# Side-chain changes in a nanobody against a phage J domain-containing protein

The target is a J domain-containing protein from an uncultured Caudovirales phage, and the sequence used may be only one domain of it. The site is mostly helical, with charged residues surrounding aromatic side chains and a loop at one edge. All structures and binding effects described here are computed predictions, not measurements.

Target sequence: MTPHELEDIYRAATALSRDRATDEVLRRMEQAYIEKWKMSHPDRGDDRDDAYRMVRAIGEFRNELTALAAEPTVTAFNRRLKRGP

Starting nanobody: QVQLQESGGGLVQAGGSLRLSCAASGNIFSIILGGWYRQAPGKEREFVAGIARDGGTNYADSVKGRFTISRDNAKNTVYLQMNSLKPEDTAVYYCAVYAVLRGPGSRYYDYWGQGTQVTVSS

Numbering runs sequentially along each chain and follows no antibody scheme. Initially, binder L33, F47 and N58 surround target W37, CDR2 reaches target E30 and K38, and CDR3 lies along the helix from target V55 to T66. Every change is made in the binder. Each mutant is built on and compared with the reference, the best design up to that point.

## CDR2 and the flanking loops

With N58->F, interaction with the target is predicted to be strongly disfavoured. In CDR2, N58 rests against target W37 and hydrogen-bonds to its backbone and to target S40. A phenyl ring is bulkier and cannot supply those bonds, which may be why the mutant has no reliable placement on the target.

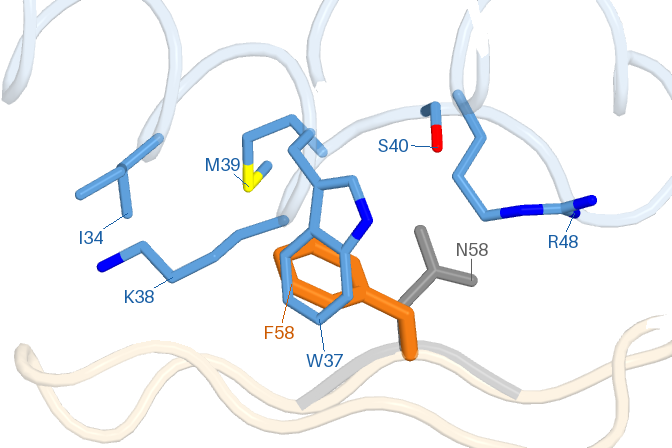
N58->F laid onto the earlier pose near target W37, S40 and R48, with the old side chain gray, the new one orange and target residues blue. The close-ups each come from a single predicted structure, whose polar contacts are dashed; some don't hold up in repeat predictions, and the text doesn't count them.

The next mutant combines I32->V in CDR1 with Y108->F in CDR3, and predicted affinity worsens. Both residues at position 32 only graze target E30, I34 and V55. F108 retains the tyrosine's contacts with target G59 and R62 and its backbone hydrogen bond to target N63. These preserved contacts do not explain the decline.

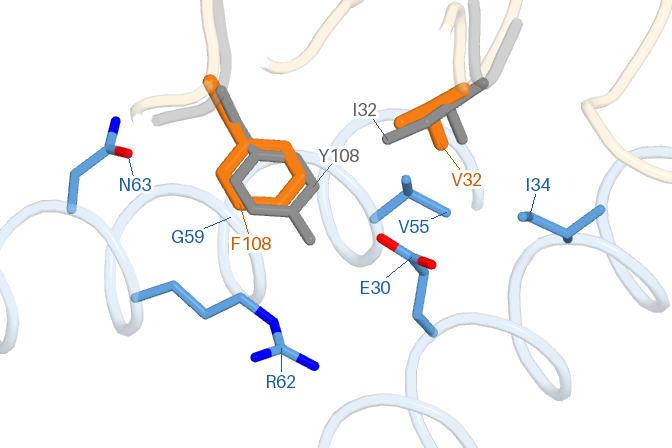
I32->V and Y108->F, with target E30, I34, V55, G59, R62 and N63.

For D54->T with G105->S, modelled binding deteriorates. D54 in CDR2 forms a salt bridge with target K38, while G105 in CDR3 merely brushes target T66. The mutant's pose is uncertain. Losing the carboxylate is a plausible cause, but restricting the flexible glycine could also contribute.

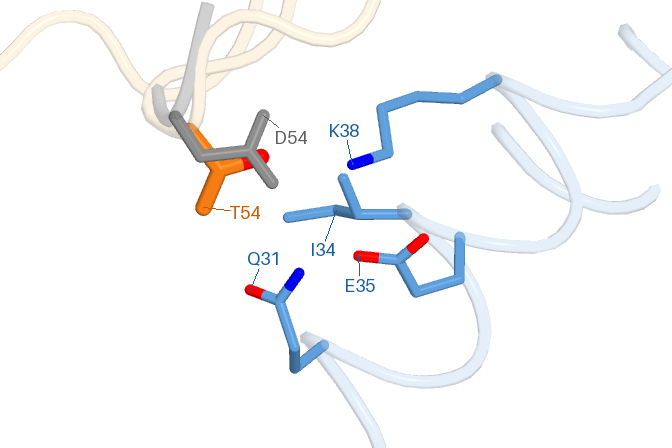
D54->T laid onto the earlier pose, beside target E35 and K38.

The Y108->R mutant is predicted to be a better binder than the reference. Arginine keeps the contacts with target G59, R62 and N63 and adds a salt bridge to target E30, which apparently outweighs the like charge of target R62 nearby. Neighbouring binder R107 also settles against target N63 and T66. This mutant becomes the reference.

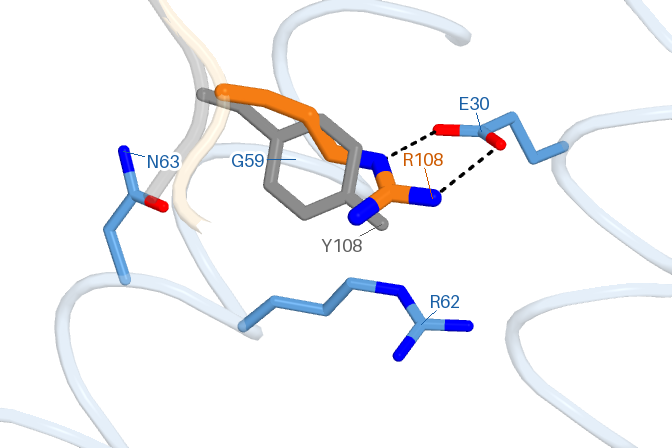
Y108->R among target E30, G59, R62 and N63.

With D54->E, computed binding is impaired. Aspartate pairs with target K38 despite lying close to target E35, whereas glutamate holds no lasting contact. Elsewhere, binder N58 gains contact with target R48 and binder Y98 loses contact with target Y52. Since the charge is conserved, side-chain length appears to matter here. D54 stays.

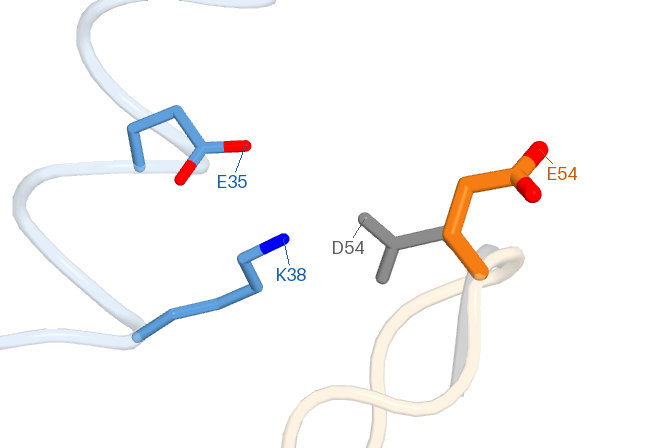
D54->E beside target E35 and K38.

## The surface around target Y52 and W37

Under R107->M and D110->E, both in CDR3, the interaction is predicted to be favoured. Methionine lies against target N63 and T66 as arginine does, without the charge. E110 preserves the aspartate's salt bridge to target R56 and hydrogen bond to target Y52, and now also nestles against that tyrosine, although binder Y98 loses a hydrogen bond to the target V55 backbone. The extra reach may help, but the two effects cannot be separated. Both changes enter the reference.

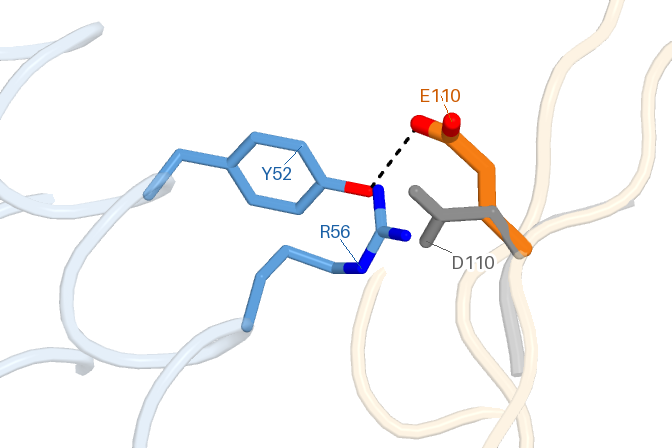
D110->E with target Y52 and R56.

When N58->W is paired with Y98->E, predicted affinity falls sharply. N58 bonds to target W37 and S40, and Y98 in CDR3 covers target Y52, V55 and R56. No dependable pose emerges. An oversized ring in a polar niche, or a charge beside a hydrophobic patch, could each be responsible.

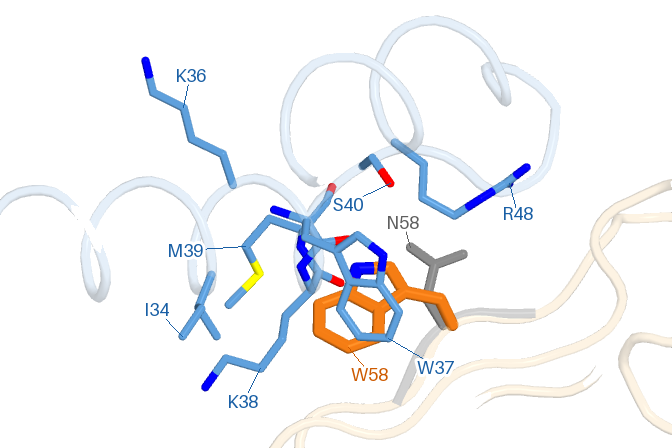
N58->W laid onto the earlier pose near target W37, S40 and R48.

For G50->N with Y59->D, both in CDR2, binding is expected to deteriorate greatly. The original residues only skim target W37 and P42, respectively, yet the mutant cannot be placed with confidence. Those light contacts explain little, though position 50 may lack room for a side chain, or Y59 may support the nanobody's own fold.

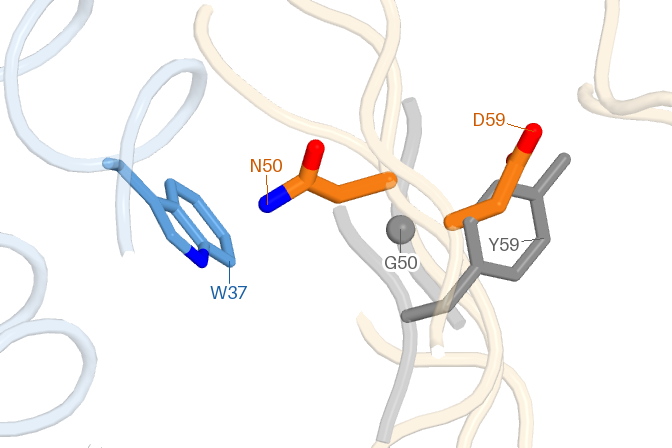
G50->N and Y59->D, with target W37.

The mutant carrying Y98->H and M107->Q is modelled as a far worse binder than the reference. Y98 lies over target Y52, V55 and R56, and M107 against target N63 and T66. Both replacements are more polar and may cover these surfaces less well, but the pose is unresolved and neither change can be singled out.

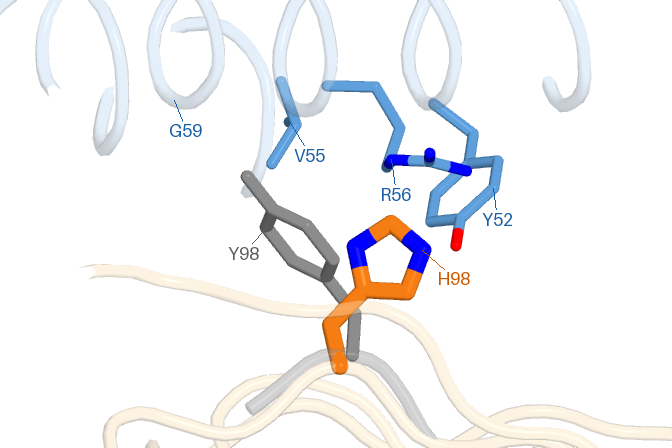
Y98->H laid onto the earlier pose near target Y52, V55 and R56.

With G50->Y and N58->W, predicted binding is severely impaired. Two large rings replace small residues next to target W37, and no trustworthy complex results. Crowding is a reasonable inference, as is disruption of the hydrogen bonds from N58 to target W37 and S40.

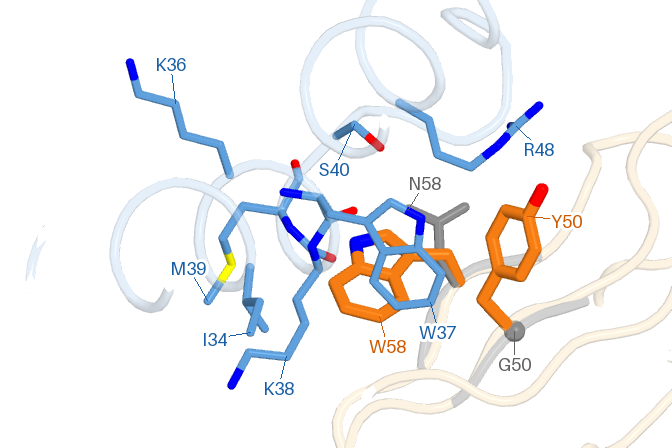
G50->Y and N58->W laid onto the earlier pose around target W37 and S40.

Under N58->D and G105->A, the computed interaction is heavily disfavoured. The binding geometry is again uncertain. Aspartate matches asparagine in size but cannot donate a hydrogen bond to a backbone carbonyl, so the amide itself may be needed near target W37 and S40. The methyl group added at position 105, by target T66, remains an alternative cause.

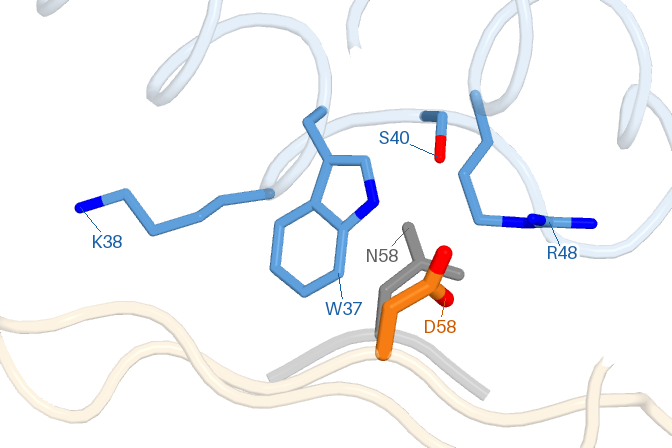
N58->D with target W37, K38, S40 and R48.

With Y98->H alone, predicted affinity drops steeply and the model finds no convincing pose. This change is therefore enough to produce a loss like that seen alongside M107->Q, whose own effect remains unknown. The smaller, more polar imidazole probably cannot span target Y52, V55 and R56 as tyrosine does.

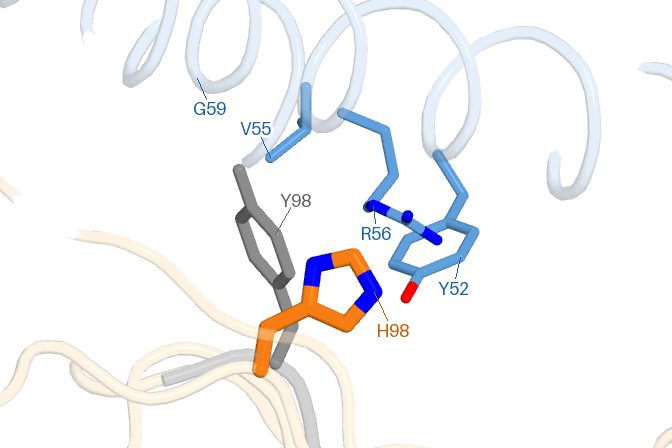
Y98->H laid onto the earlier pose, with target Y52, V55, R56 and G59.

## The rim of the site

For S106->R with Y109->F, both in CDR3, modelled binding improves. In the reference, S106 has no persistent partner, whereas arginine reaches target D23 and forms a salt bridge. Position 109 only brushes target N63 with either ring. The new charge pair is the likelier explanation, although it is not tested alone. Both changes are carried forward.

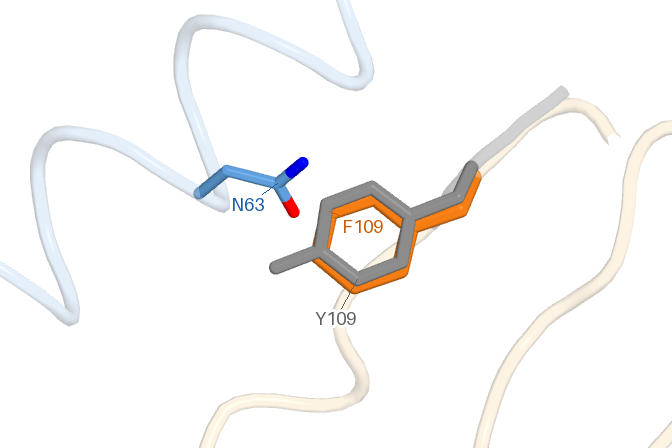
Y109->F next to target N63.

The mutant with D54->L and G56->R in CDR2 is predicted to bind far worse than the reference. D54 pairs with target K38, and G56 sits lightly by target W37 and K38. The mutant adopts a different pose, in which L54 meets target Y10 and E71. Binder R56 forms a salt bridge with target E71, bonds to the target P72 backbone and leans on target V74 and F77. These contacts apparently do not compensate for the original arrangement.

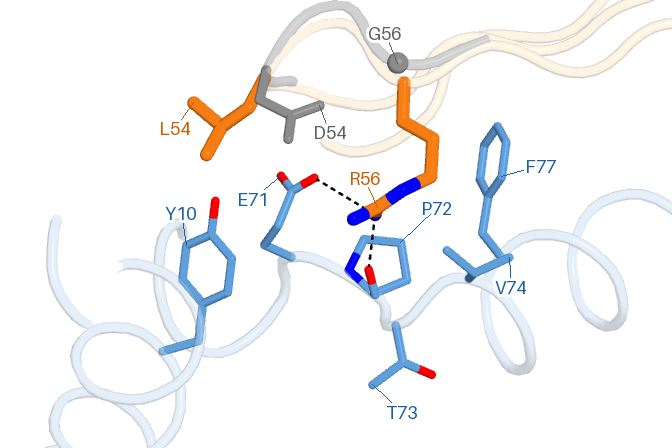
D54->L and G56->R, with the old binder laid onto the new pose near target Y10, E71, P72, V74 and F77.

With Y59->Q and F109->Y, computed binding is essentially unchanged. Positions 59 and 109 remain in marginal contact with target P42 and N63, respectively. Tolerance of the restored tyrosine fits the idea that R106 supplies the earlier gain, and position 59 evidently need not be aromatic. The reference is retained.

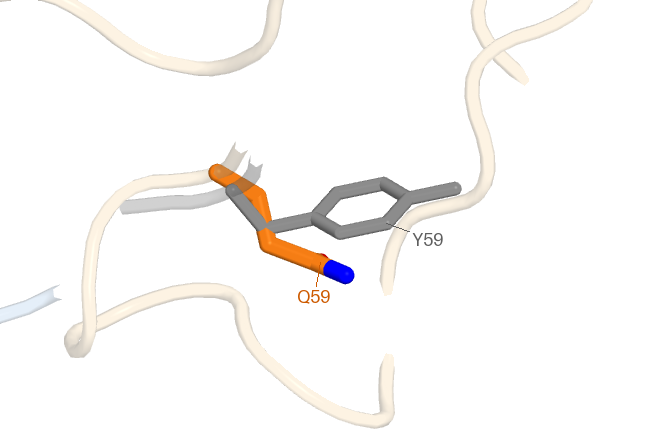
Y59->Q, with no target residue near enough to be drawn.

## CDR2 and position 108

Under R53->Y and R108->Y, the predicted interaction is about the same. Y108 keeps the contacts with target G59, R62 and N63 but gives up the salt bridge to target E30. In CDR2, R53 only grazes that glutamate, while Y53 hydrogen-bonds to target Q31 and rests on target I34. Binder I32 and A52 lose their contacts with target I34 and K38, respectively. Gains and losses may cancel, and neither change is adopted.

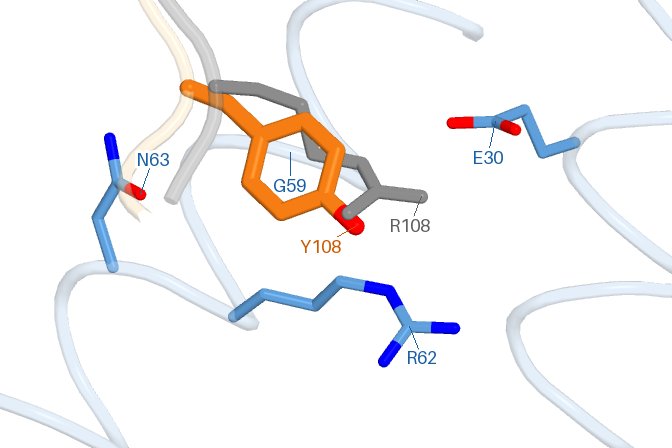
R108->Y among target E30, G59, R62 and N63.

Combining Y98->S with R108->L greatly lowers predicted affinity. Serine hydrogen-bonds to target Y52 but no longer covers the patch formed with target V55 and R56. Leucine touches target R56 and G59 and keeps the backbone bond to target N63, but loses target E30 and R62. Binder D61 also approaches the like-charged target D43. The missing ring and the missing salt bridge probably both cost something.

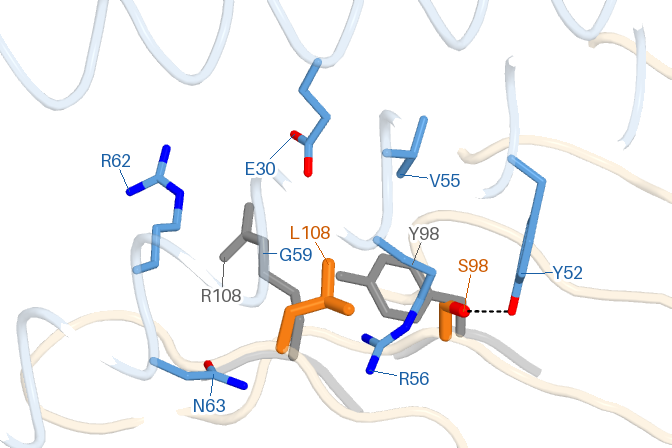
Y98->S and R108->L, with target E30, Y52, V55, R56, G59 and R62.

For G50->P with R108->Y, modelled binding deteriorates markedly. Proline presses against target W37, which glycine only skims, while binder N58 loses its hold on that residue and its side-chain bond to target S40. Binder L33 gains contact with target I34, binder D61 nears target D43, and Y108 again lacks the bridge to target E30. Proline may displace the N58 network, although its effect is not isolated.

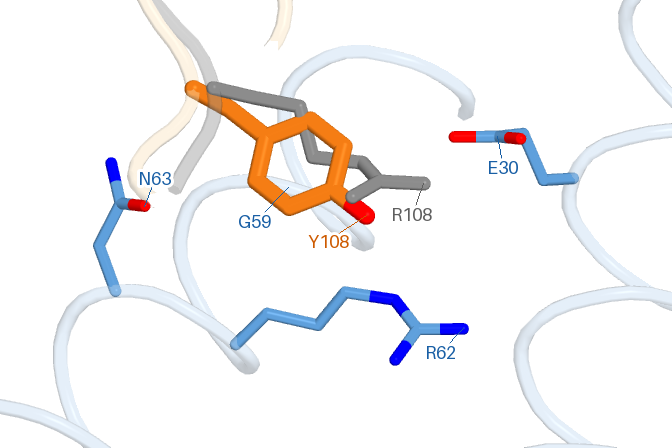
R108->Y beside target E30, G59, R62 and N63.

The mutant with G56->S and R108->Y is expected to be a much weaker binder than the reference. Serine adds a hydrogen bond and close contact with target K38, but binder A52 loses that lysine and binder I32 shifts from target I34 to E30. Y108 forgoes the salt bridge to target E30. The contacts do not readily explain so large a loss, though glycine may permit a CDR2 turn that serine strains.

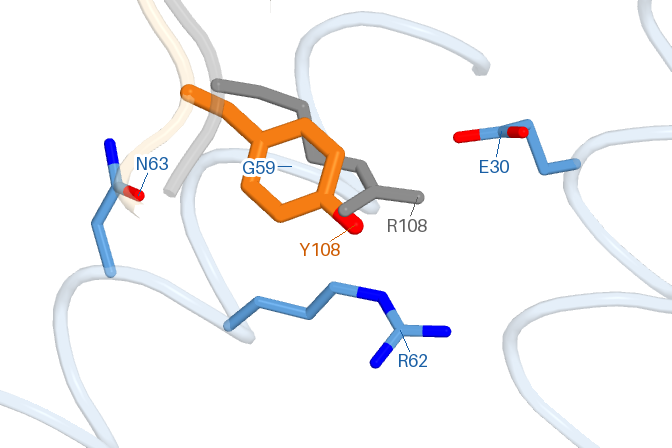
R108->Y, with target E30, G59, R62 and N63 drawn.

## The whole interface

The best design carries S106->R, R107->M, Y108->R, Y109->F and D110->E, all in CDR3. It is predicted to bind far better than the starting nanobody, and its interface is modelled with confidence.

Final sequence: QVQLQESGGGLVQAGGSLRLSCAASGNIFSIILGGWYRQAPGKEREFVAGIARDGGTNYADSVKGRFTISRDNAKNTVYLQMNSLKPEDTAVYYCAVYAVLRGPGRMRFEYWGQGTQVTVSS

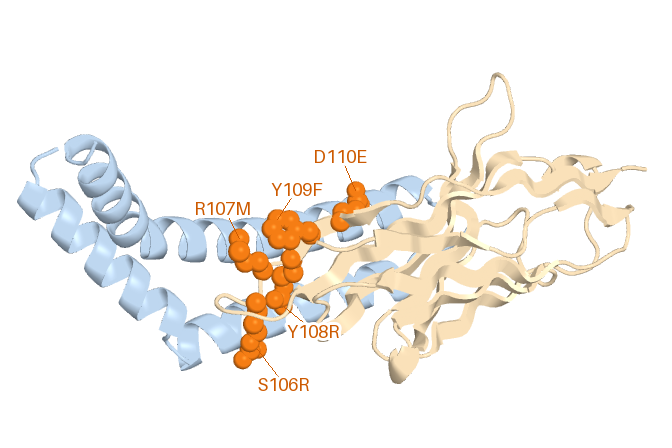
The final complex, with the target pale blue, the binder pale orange and side chains that differ from the start as orange spheres.

The predictions favour a binder that covers the target's aromatic residues and matches the charges around them. Position 58 calls for a small amide that hydrogen-bonds at target W37 and S40, with binder L33 and F47 enclosing the tryptophan. Position 98 calls for a large ring, here tyrosine, across target Y52, V55 and R56. Around this core, the preferred pairings are a short aspartate at 54 for target K38, arginines at 106 and 108 for target D23 and E30, and a carboxylate at 110 for target R56. Methionine at 107 suits target N63 and T66, and position 109 accepts either phenylalanine or tyrosine.

The predictions argue against bulky rings or an acid at 58, smaller polar residues at 98, and lengthening or neutralising D54. Binder glycines 50, 56 and 105 are best left alone, although each is altered only alongside another change. A new contact appears to be of little value when it comes at the expense of the interactions that set the pose.